# Fitting a nanobody to a TOBE domain

How do you grip a protein surface where greasy side chains sit right beside charged ones? Covering nonpolar groups is usually favorable, but covering a charge costs hydration that has to be repaid. That was the problem posed by this site on a TOBE domain-containing protein from an unclassified Zunongwangia. All structures and binding effects here came from calculation, with nothing measured at the bench.

Target sequence: MNTLKGEISAIHSSGSLSMLSILVKGLQLKVIVVETPETASYLRTGKEINLLFKETEVILACGPFSAISIENRIPGTIIKILQGELLSEIKISTLQGEITAVIANTAIEELQLSKNTEVIVMVKSNEIMLSE

Starting nanobody (124 residues): QVQLVESGGGLVQAGDSLRVSCAGSGFNFYYLIMGWFRQAPGKEREFVASIFMTTMIYYADSVRGRFTISRDNAESMMYLQMNSLKPEDTAVYYCAAVDFNRWSWDRPESYKYWGQGTQVTVSS

Co-folded model of the target and the binder:
């Protein structure tokens, strides 16, 4: 489980959903929750909060790319690859913290990922959980 | 305050090489998209090349294989090495920067910070 610490900077609610903007060391991340300021007291601007997301939900991009619908994009550099049989664990250094991705070996080969490869860490706003 | 200053323009002959540079201050280059644009007399400003970090690089088709963009983040410098220059490469060359944005690296409207430009003239 990846963990980043940030501060809620904006809340936009519609129905039972809220889209949060969370400032994490100079980068705004987006998180969708099925809660509102009326149903959850922690949902307020200025609240310090942990962002949690699974290693298997991390997407890595490198090289030129077109438009993509993933809103959370964190620049980083690969510092370690721990090779498994079908999947590998990739450690990425970012300004926001160290992030771990679990990526299929076939994708690692196709993208030619190695130590010191520059990547964009991507995670969907609905795959991030919050913890006080 | 973000500031960008180009240098290295000049007059050269067709087939020559030239390197233009962009010096920046007031920000961390590594986490900005940086680009080169050019404007010939009577024409709109056109995309030449862009770079994010050190290896995420795009080129306009008209310069691919002849021009190389690079940056030195420690010195806050970006470069455009222009080889095999043609008269149609004659323009004012601008460097530009913007916060990370994946959709519009080739559009001048996406860029927030601009230099004043450096003239490159290629005679036949």
């Amino acid at each position: 489980m990846n963990t980043l610490k940030g501060e809620i900077s904006a809340i936009h609610s519609s129905g039972s959903l809220s889209m949060l903007s969370i400032l994490v060391k100079g980068l705004q991340l987006k998180v969708i929750v099925v809660e509102t300021p009326e149903t959850a007291s922690y949902l307020r601007t200025g609240k310090e909060i942990n962002l949690l997301f699974k290693e298997t939900e991390v997407i890595l991009a490198c090289g030129p790319f077109s438009a993509i619908s993933i809103e959370n994009r964190i620049p980083g550099t690969i510092i370690k690859i721990l090779q498994g049989e079908l999947l590998s664990e990739i450690k990425i250094s970012t300004l926001q913290g160290e992030i771990t991705a679990v990526i299929a070996n076939t994708a690692i080969e196709e993208l030619q990922l190695s130590k010191n490869t520059e990547v964009i860490v991507m995670v969907k706003s609905n795959e991030i959980m919050l913890s006080e | 305050q973000v500031q960008l200053v180009e240098s290295g323009g000049g007059l050269v002959q067709a087939g020559d090489s030239l390197r233009v540079s962009c010096a920046g201050s007031g920000f961390n280059f590594y986490y900005l998209i940086m680009g080169w644009f050019r404007q010939a007399p009577g024409k709109e400003r056109e995309f030449v090349a862009s770079i994010f970090m050190t290896t995420m690089i795009y080129y306009a088709d008209s310069v691919r294989g002849r021009f190389t963009i690079s940056r030195d983040n420690a010195e806050s410098m970006m470069y455009l090495q222009m080889n095999s220059l043609k008269p149609e490469d004659t323009a004012v060359y601008y460097c530009a920067a913007v916060d990370f944005n994946r959709w519009s690296w080739d559009r001048p409207e996406s860029y927030k910070y601009w230099g004043q430009g450096t003239q490159v003239t290629v005679s036949s």

Numbering runs sequentially along each chain, without an antibody scheme. The target offered R73, P75, G76, E118, V119 and I120 on strands, with P64, F65, A67 and L95 in loops. The nanobody initially met it through Y31 in CDR1, much of CDR2, and F100 and W103 in CDR3. Every substitution below was made in the nanobody, on the best design so far (the baseline).

## Step 1: Y30->F

The predicted effect of Y30->F on binding was neutral. This CDR1 tyrosine had no consistent contact, whereas phenylalanine, lacking the hydroxyl, lay against the target's P75 and L95. The binder's W103 also reached target S66. The extra contacts brought no clear benefit, and Y30 stayed.

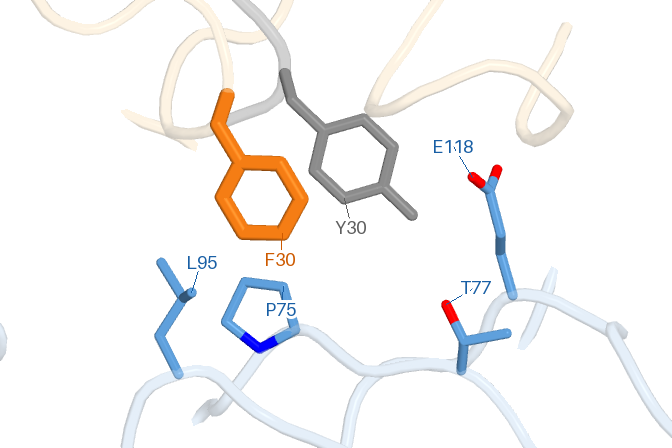
Y30->F near target P75, T77, L95 and E118, with the old side chain gray, the new one orange and target residues blue. Each close-up shows one of several predicted models, with close polar atoms joined by dashes; a bond that most other predictions lack is treated as absent in the text.

## Step 2: I57->A + W103->P

Relative to the baseline, I57->A + W103->P strengthened the modelled association. In CDR2, I57 had grazed target P64, and alanine made no lasting contact. In CDR3, W103 had rested on target A67 and R73, while proline only brushed F65.

Meanwhile the binder's F100 gained target L27, and its N101 formed a backbone hydrogen bond to R73. Swapping a bulky indole for a backbone-restraining proline may have let CDR3 settle differently, though neither substitution was tested alone. Both were kept.

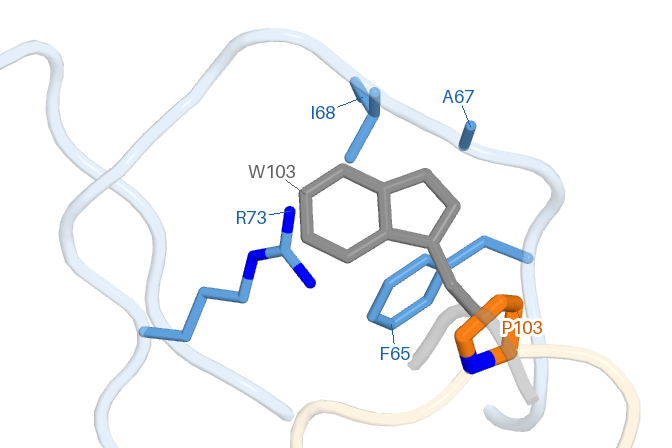
W103->P with target F65, A67, I68 and R73.

## Step 3: I33->V

The thing to know about I33->V is that it strengthened the predicted interaction. Neither side chain at this CDR1 position touched the target consistently, but the binder's W105 now lay against target F65. Removing one carbon may have adjusted how the binding loops sat together. V33 joined the baseline.

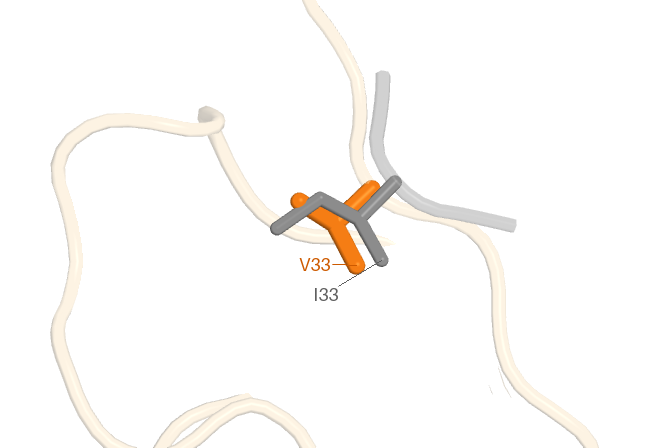
I33->V, with no target residue close enough to draw.

## Step 4: M53->Y + F100->Q + N101->Q + S104->V

With M53->Y + F100->Q + N101->Q + S104->V, the binder was predicted to hold the target far less firmly. No reliable pose emerged, so only the old contacts can guide us. M53 had covered target P75, G76 and E118, and F100 had covered R73, P75 and I120. N101 had bonded to R73, while S104 skimmed F65 and S66. A bulky ring at 53 and a polar amide at 100 were plausible liabilities, and the whole set was dropped.

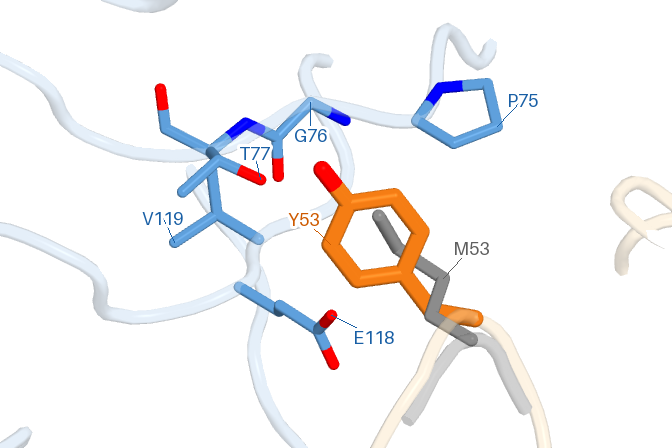
M53->Y, laid onto the earlier design's pose, with target P75, G76, T77, E118 and V119.

## Step 5: M53->L + Y58->Q

The computed effect of M53->L + Y58->Q on binding was positive. Both positions are in CDR2. Leucine kept methionine's contacts with target P75 and E118 but gave up G76, and glutamine kept tyrosine's contact with P64 but gave up F65. Leucine has less flexibility to lose on binding, and glutamine may suit a loop edge better than a large ring. The pair was carried forward, its credit shared.

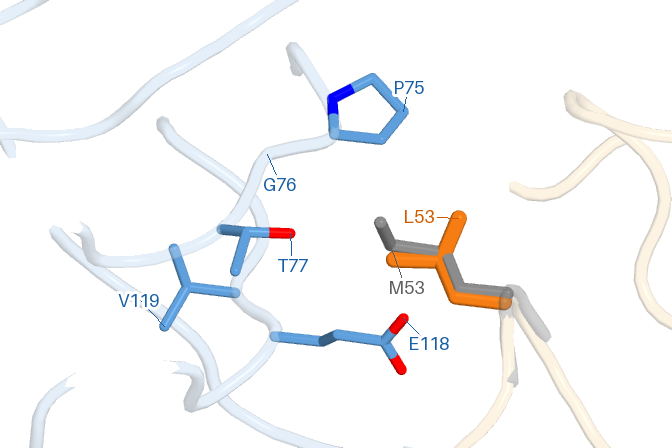
M53->L beside target P75, G76, T77, E118 and V119.

## Step 6: P108->L + K112->E

P108->L + K112->E did not appreciably alter the predicted association. Neither CDR3 position engaged the target before or after, which probably explains why even a charge reversal passed unnoticed. The baseline stood.

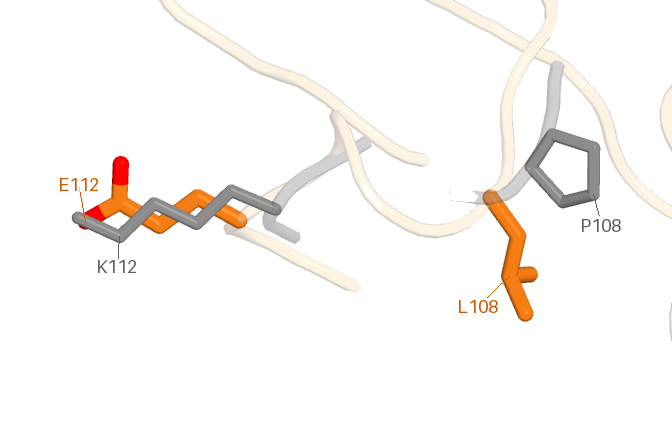
P108->L + K112->E, with no target residue near enough to show.

## Step 7: Y30->F + Y31->R

Y30->F + Y31->R greatly weakened the modelled interaction. In this baseline, Y30 rested on target P75 and L95, while Y31 lay against L27 and P75 and hydrogen-bonded to Q96. Afterwards F30 had no stable contact and R31 merely grazed G26 and L27. The binder's F100 picked up L27, but its T55 stopped packing against E118.

Y30->F had been neutral in an earlier background, so suspicion falls mainly on arginine, a poor stand-in for a ring on nonpolar residues. Both tyrosines stayed.

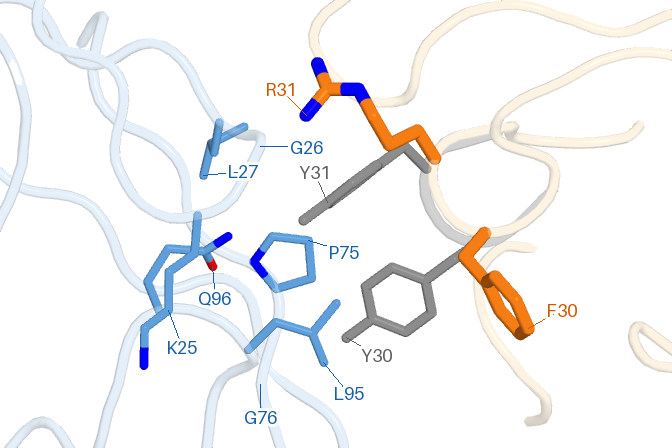
Y30->F + Y31->R with target K25, G26, L27, P75, G76, L95 and Q96.

## Step 8: L53->I

With L53->I, the binder's predicted hold was much weaker. Leucine had touched target P75 and E118, but isoleucine reached only E118, and a new contact between binder Y31 and target L95 did not compensate. These side chains are isomers, so shape was the likely issue: isoleucine branches next to the backbone, unlike leucine or methionine. L53 was retained.

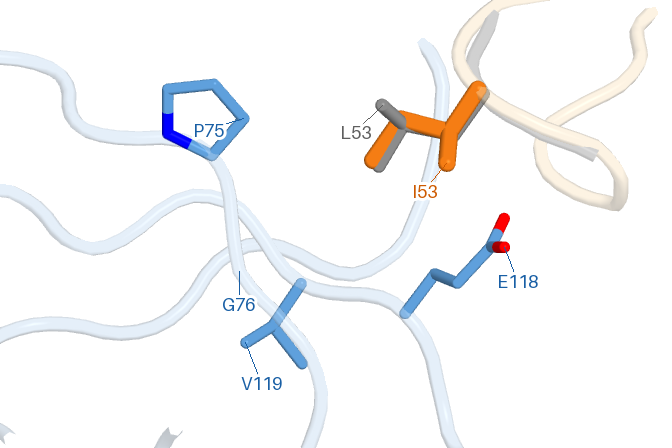
L53->I beside target P75, G76, E118 and V119.

## Step 9: Y31->K + L53->D + F100->M + S104->M

The effect of Y31->K + L53->D + F100->M + S104->M on predicted binding was strongly negative, and the complex could not be modelled with confidence. Y31, L53 and F100 had all converged on target P75, while S104 only brushed F65. Two of those three hydrophobic contacts were replaced with charges, and D53 would have faced the like-charged E118. Any of this could have contributed, and nothing was kept.

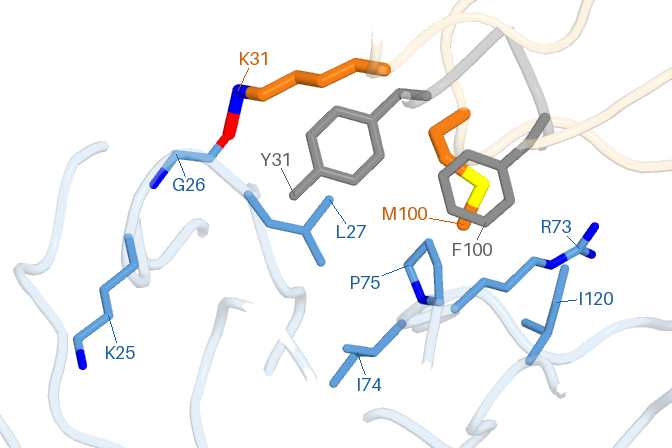
Y31->K + F100->M with target K25, G26, L27, R73, I74, P75 and I120.

## Step 10: Y30->T + L53->I + T54->L + P103->E

Relative to the baseline, Y30->T + L53->I + T54->L + P103->E sharply weakened the computed association, leaving no trustworthy pose. Y30 and L53 had bordered target P75, and P103 had rested on S66 and A67. T54 had made backbone and side-chain hydrogen bonds to E118, and leucine cannot supply the latter. Because I53 was already costly alone, the others could not be judged. All were discarded.

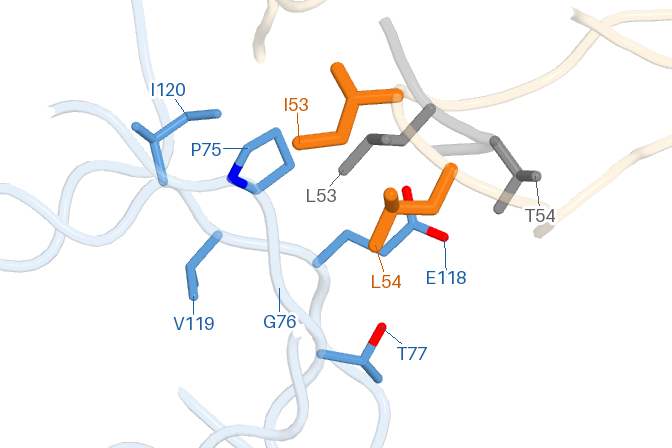
L53->I + T54->L with target P75, G76, T77, E118, V119 and I120.

## Step 11: L32->M + S104->G + R107->K + K112->E

L32->M + S104->G + R107->K + K112->E strengthened the predicted interaction. Position 32 in CDR1 and positions 107 and 112 in CDR3 had no regular target contact either way, and glycine lost the faint touch of S104 on target F65. The contacts do not explain this gain, although glycine might have eased the CDR3 backbone. All four entered the baseline.

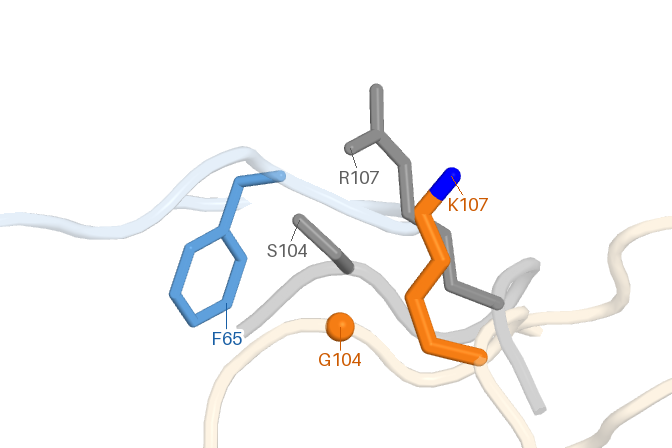
S104->G + R107->K, with target F65.

## Step 12: L53->I + T54->D + T55->A + F100->Y

With L53->I + T54->D + T55->A + F100->Y, the binder was expected to hold far less firmly, and no dependable pose was found. Both threonines had hydrogen-bonded to target E118. Aspartate would bring a negative charge to that glutamate, and alanine has no hydroxyl to offer. Tyrosine added a polar group to the ring covering R73, P75 and I120. I53 again confounded the reading, and the set was dropped.

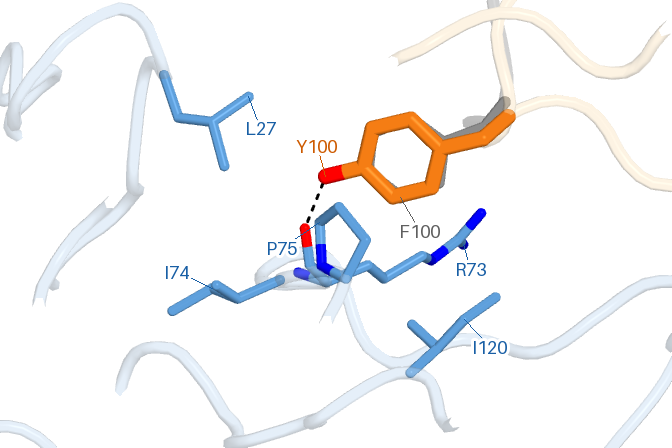
F100->Y near target L27, R73, I74, P75 and I120.

## Step 13: N101->H

The modelled effect of N101->H on binding was neutral. Histidine preserved the backbone hydrogen bond to target R73 and also packed against that arginine, but binder W105 lost target F65. The gain and loss may have cancelled, so N101 stayed.

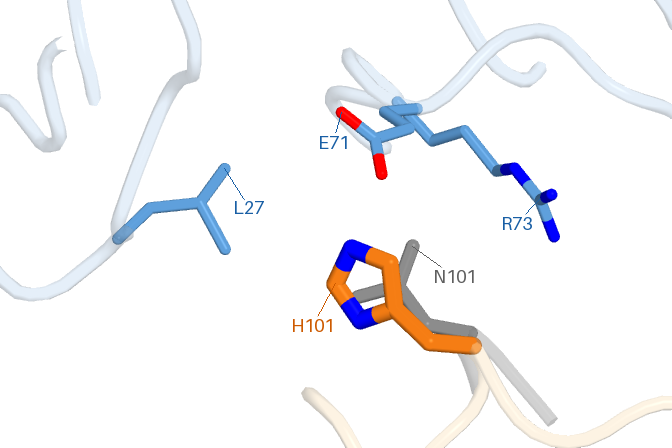
N101->H with target L27, E71 and R73.

## Step 14: L53->I + F100->W

Compared with the baseline, L53->I + F100->W greatly weakened the predicted association. This time isoleucine touched both target P75 and E118, so the missing P75 contact in step 8 was probably not the whole story. Tryptophan kept phenylalanine's partners and added I74, while binder F52 lost target I120. The larger ring did not rescue I53, though its own effect remained unknown. Neither was adopted.

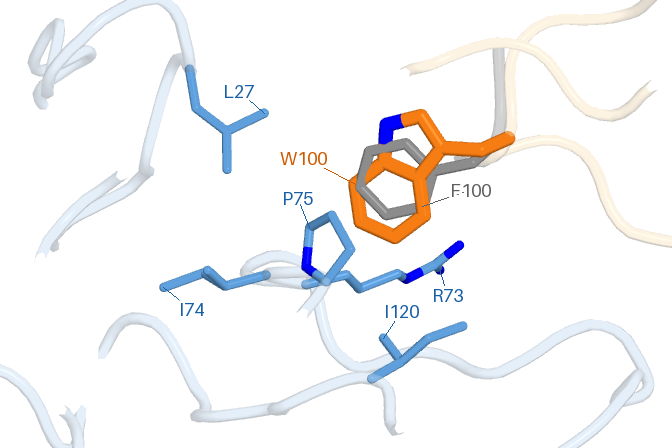
F100->W against target L27, R73, I74, P75 and I120.

## Step 15: M56->V + W105->F

M56->V + W105->F severely weakened the computed interaction. M56 in CDR2 had stretched across target G63, E118, V119 and I120, whereas valine reached only G63 and P64. At 105, the smaller ring kept P64 but lost F65. The N101 bond to target R73 and the P103 contact with A67 also disappeared. Both replacements apparently lacked reach, and both were rejected.

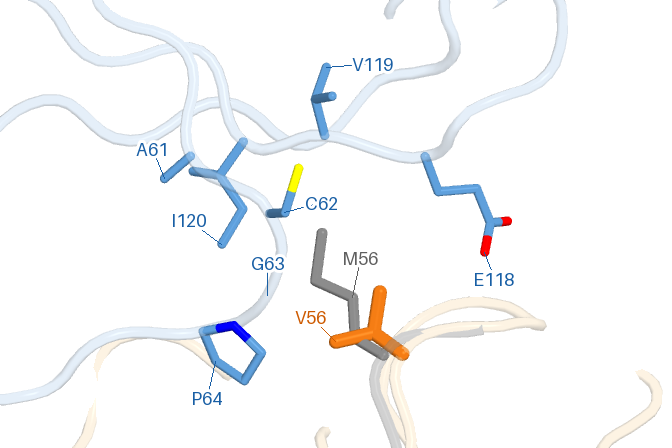
M56->V with target A61, C62, G63, P64, E118, V119 and I120.

## Step 16: Q58->Y

With Q58->Y, the binder held the target less firmly in the prediction. Both residues lay against target P64, so the contacts offer no explanation. This lone reversion did suggest that glutamine had contributed in step 5, and Q58 stayed.

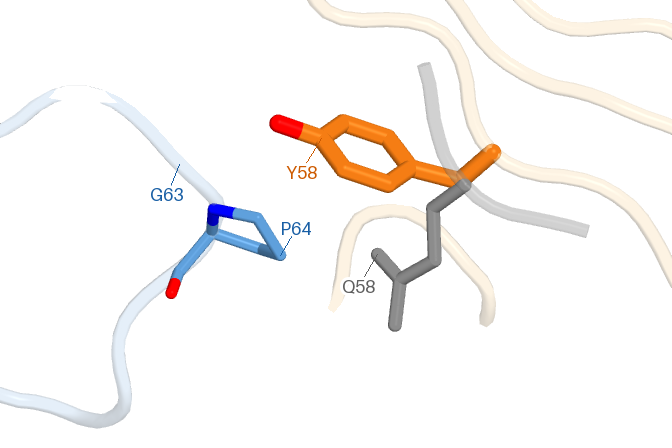
Q58->Y beside target G63 and P64.

## Step 17: T55->V + P103->T

The predicted effect of T55->V + P103->T on binding was negative. Valine, nearly threonine's shape, kept the packing and backbone bond with target E118 but lost the side-chain hydrogen bond. At 103, threonine touched target F65 and S66 in place of proline's A67. The missing hydroxyl at 55 or a looser CDR3 could have been responsible, and the baseline was unchanged.

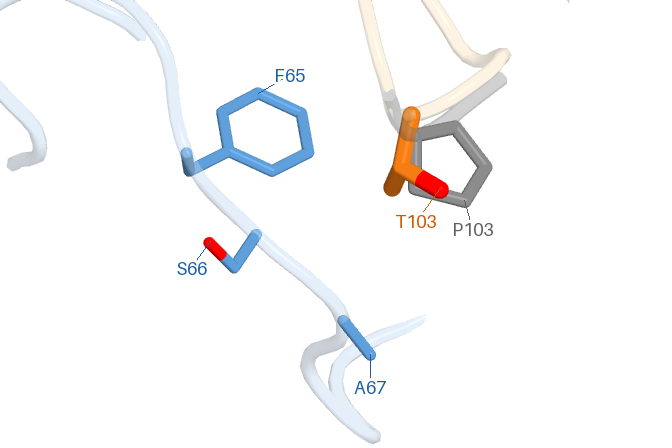
P103->T with target F65, S66 and A67.

## The resulting design

The best design was the one from step 11, carrying L32->M + I33->V + M53->L + I57->A + Y58->Q + W103->P + S104->G + R107->K + K112->E. Its interface was modelled confidently, and it was predicted to bind far better than the start.

Final sequence: QVQLVESGGGLVQAGDSLRVSCAGSGFNFYYMVMGWFRQAPGKEREFVASIFLTTMAQYADSVRGRFTISRDNAESMMYLQMNSLKPEDTAVYYCAAVDFNRPGWDKPESYEYWGQGTQVTVSS

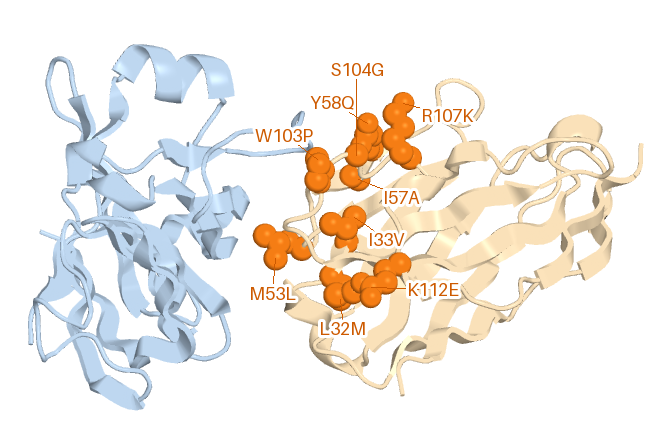
The whole final complex, with the target pale blue, the binder pale orange and side chains that differ from the start as orange spheres.

## What this target wants

The predictions favored a hydrophobic collar around target P75, made from binder Y30, Y31, F52, L53 and F100, with Y31 also bonding to Q96. Next to it, they favored small hydroxyl donors, T54 and T55, for target E118, and a long nonpolar M56 reaching V119 and I120. Target R73 took a backbone hydrogen bond from position 101, where asparagine and histidine both served. The target loop from P64 to A67 was met by glutamine at 58, proline at 103 and tryptophan at 105.

The clearest things to avoid were isoleucine at 53 and, less severely, tyrosine at 58. Evidence from combined substitutions also argued against charges near P75, acids facing E118, removing the threonine hydroxyls, and shrinking 56 or 105. Extra contacts did not guarantee better predicted binding, and small changes behind the interface, such as I33->V, were worth exploring.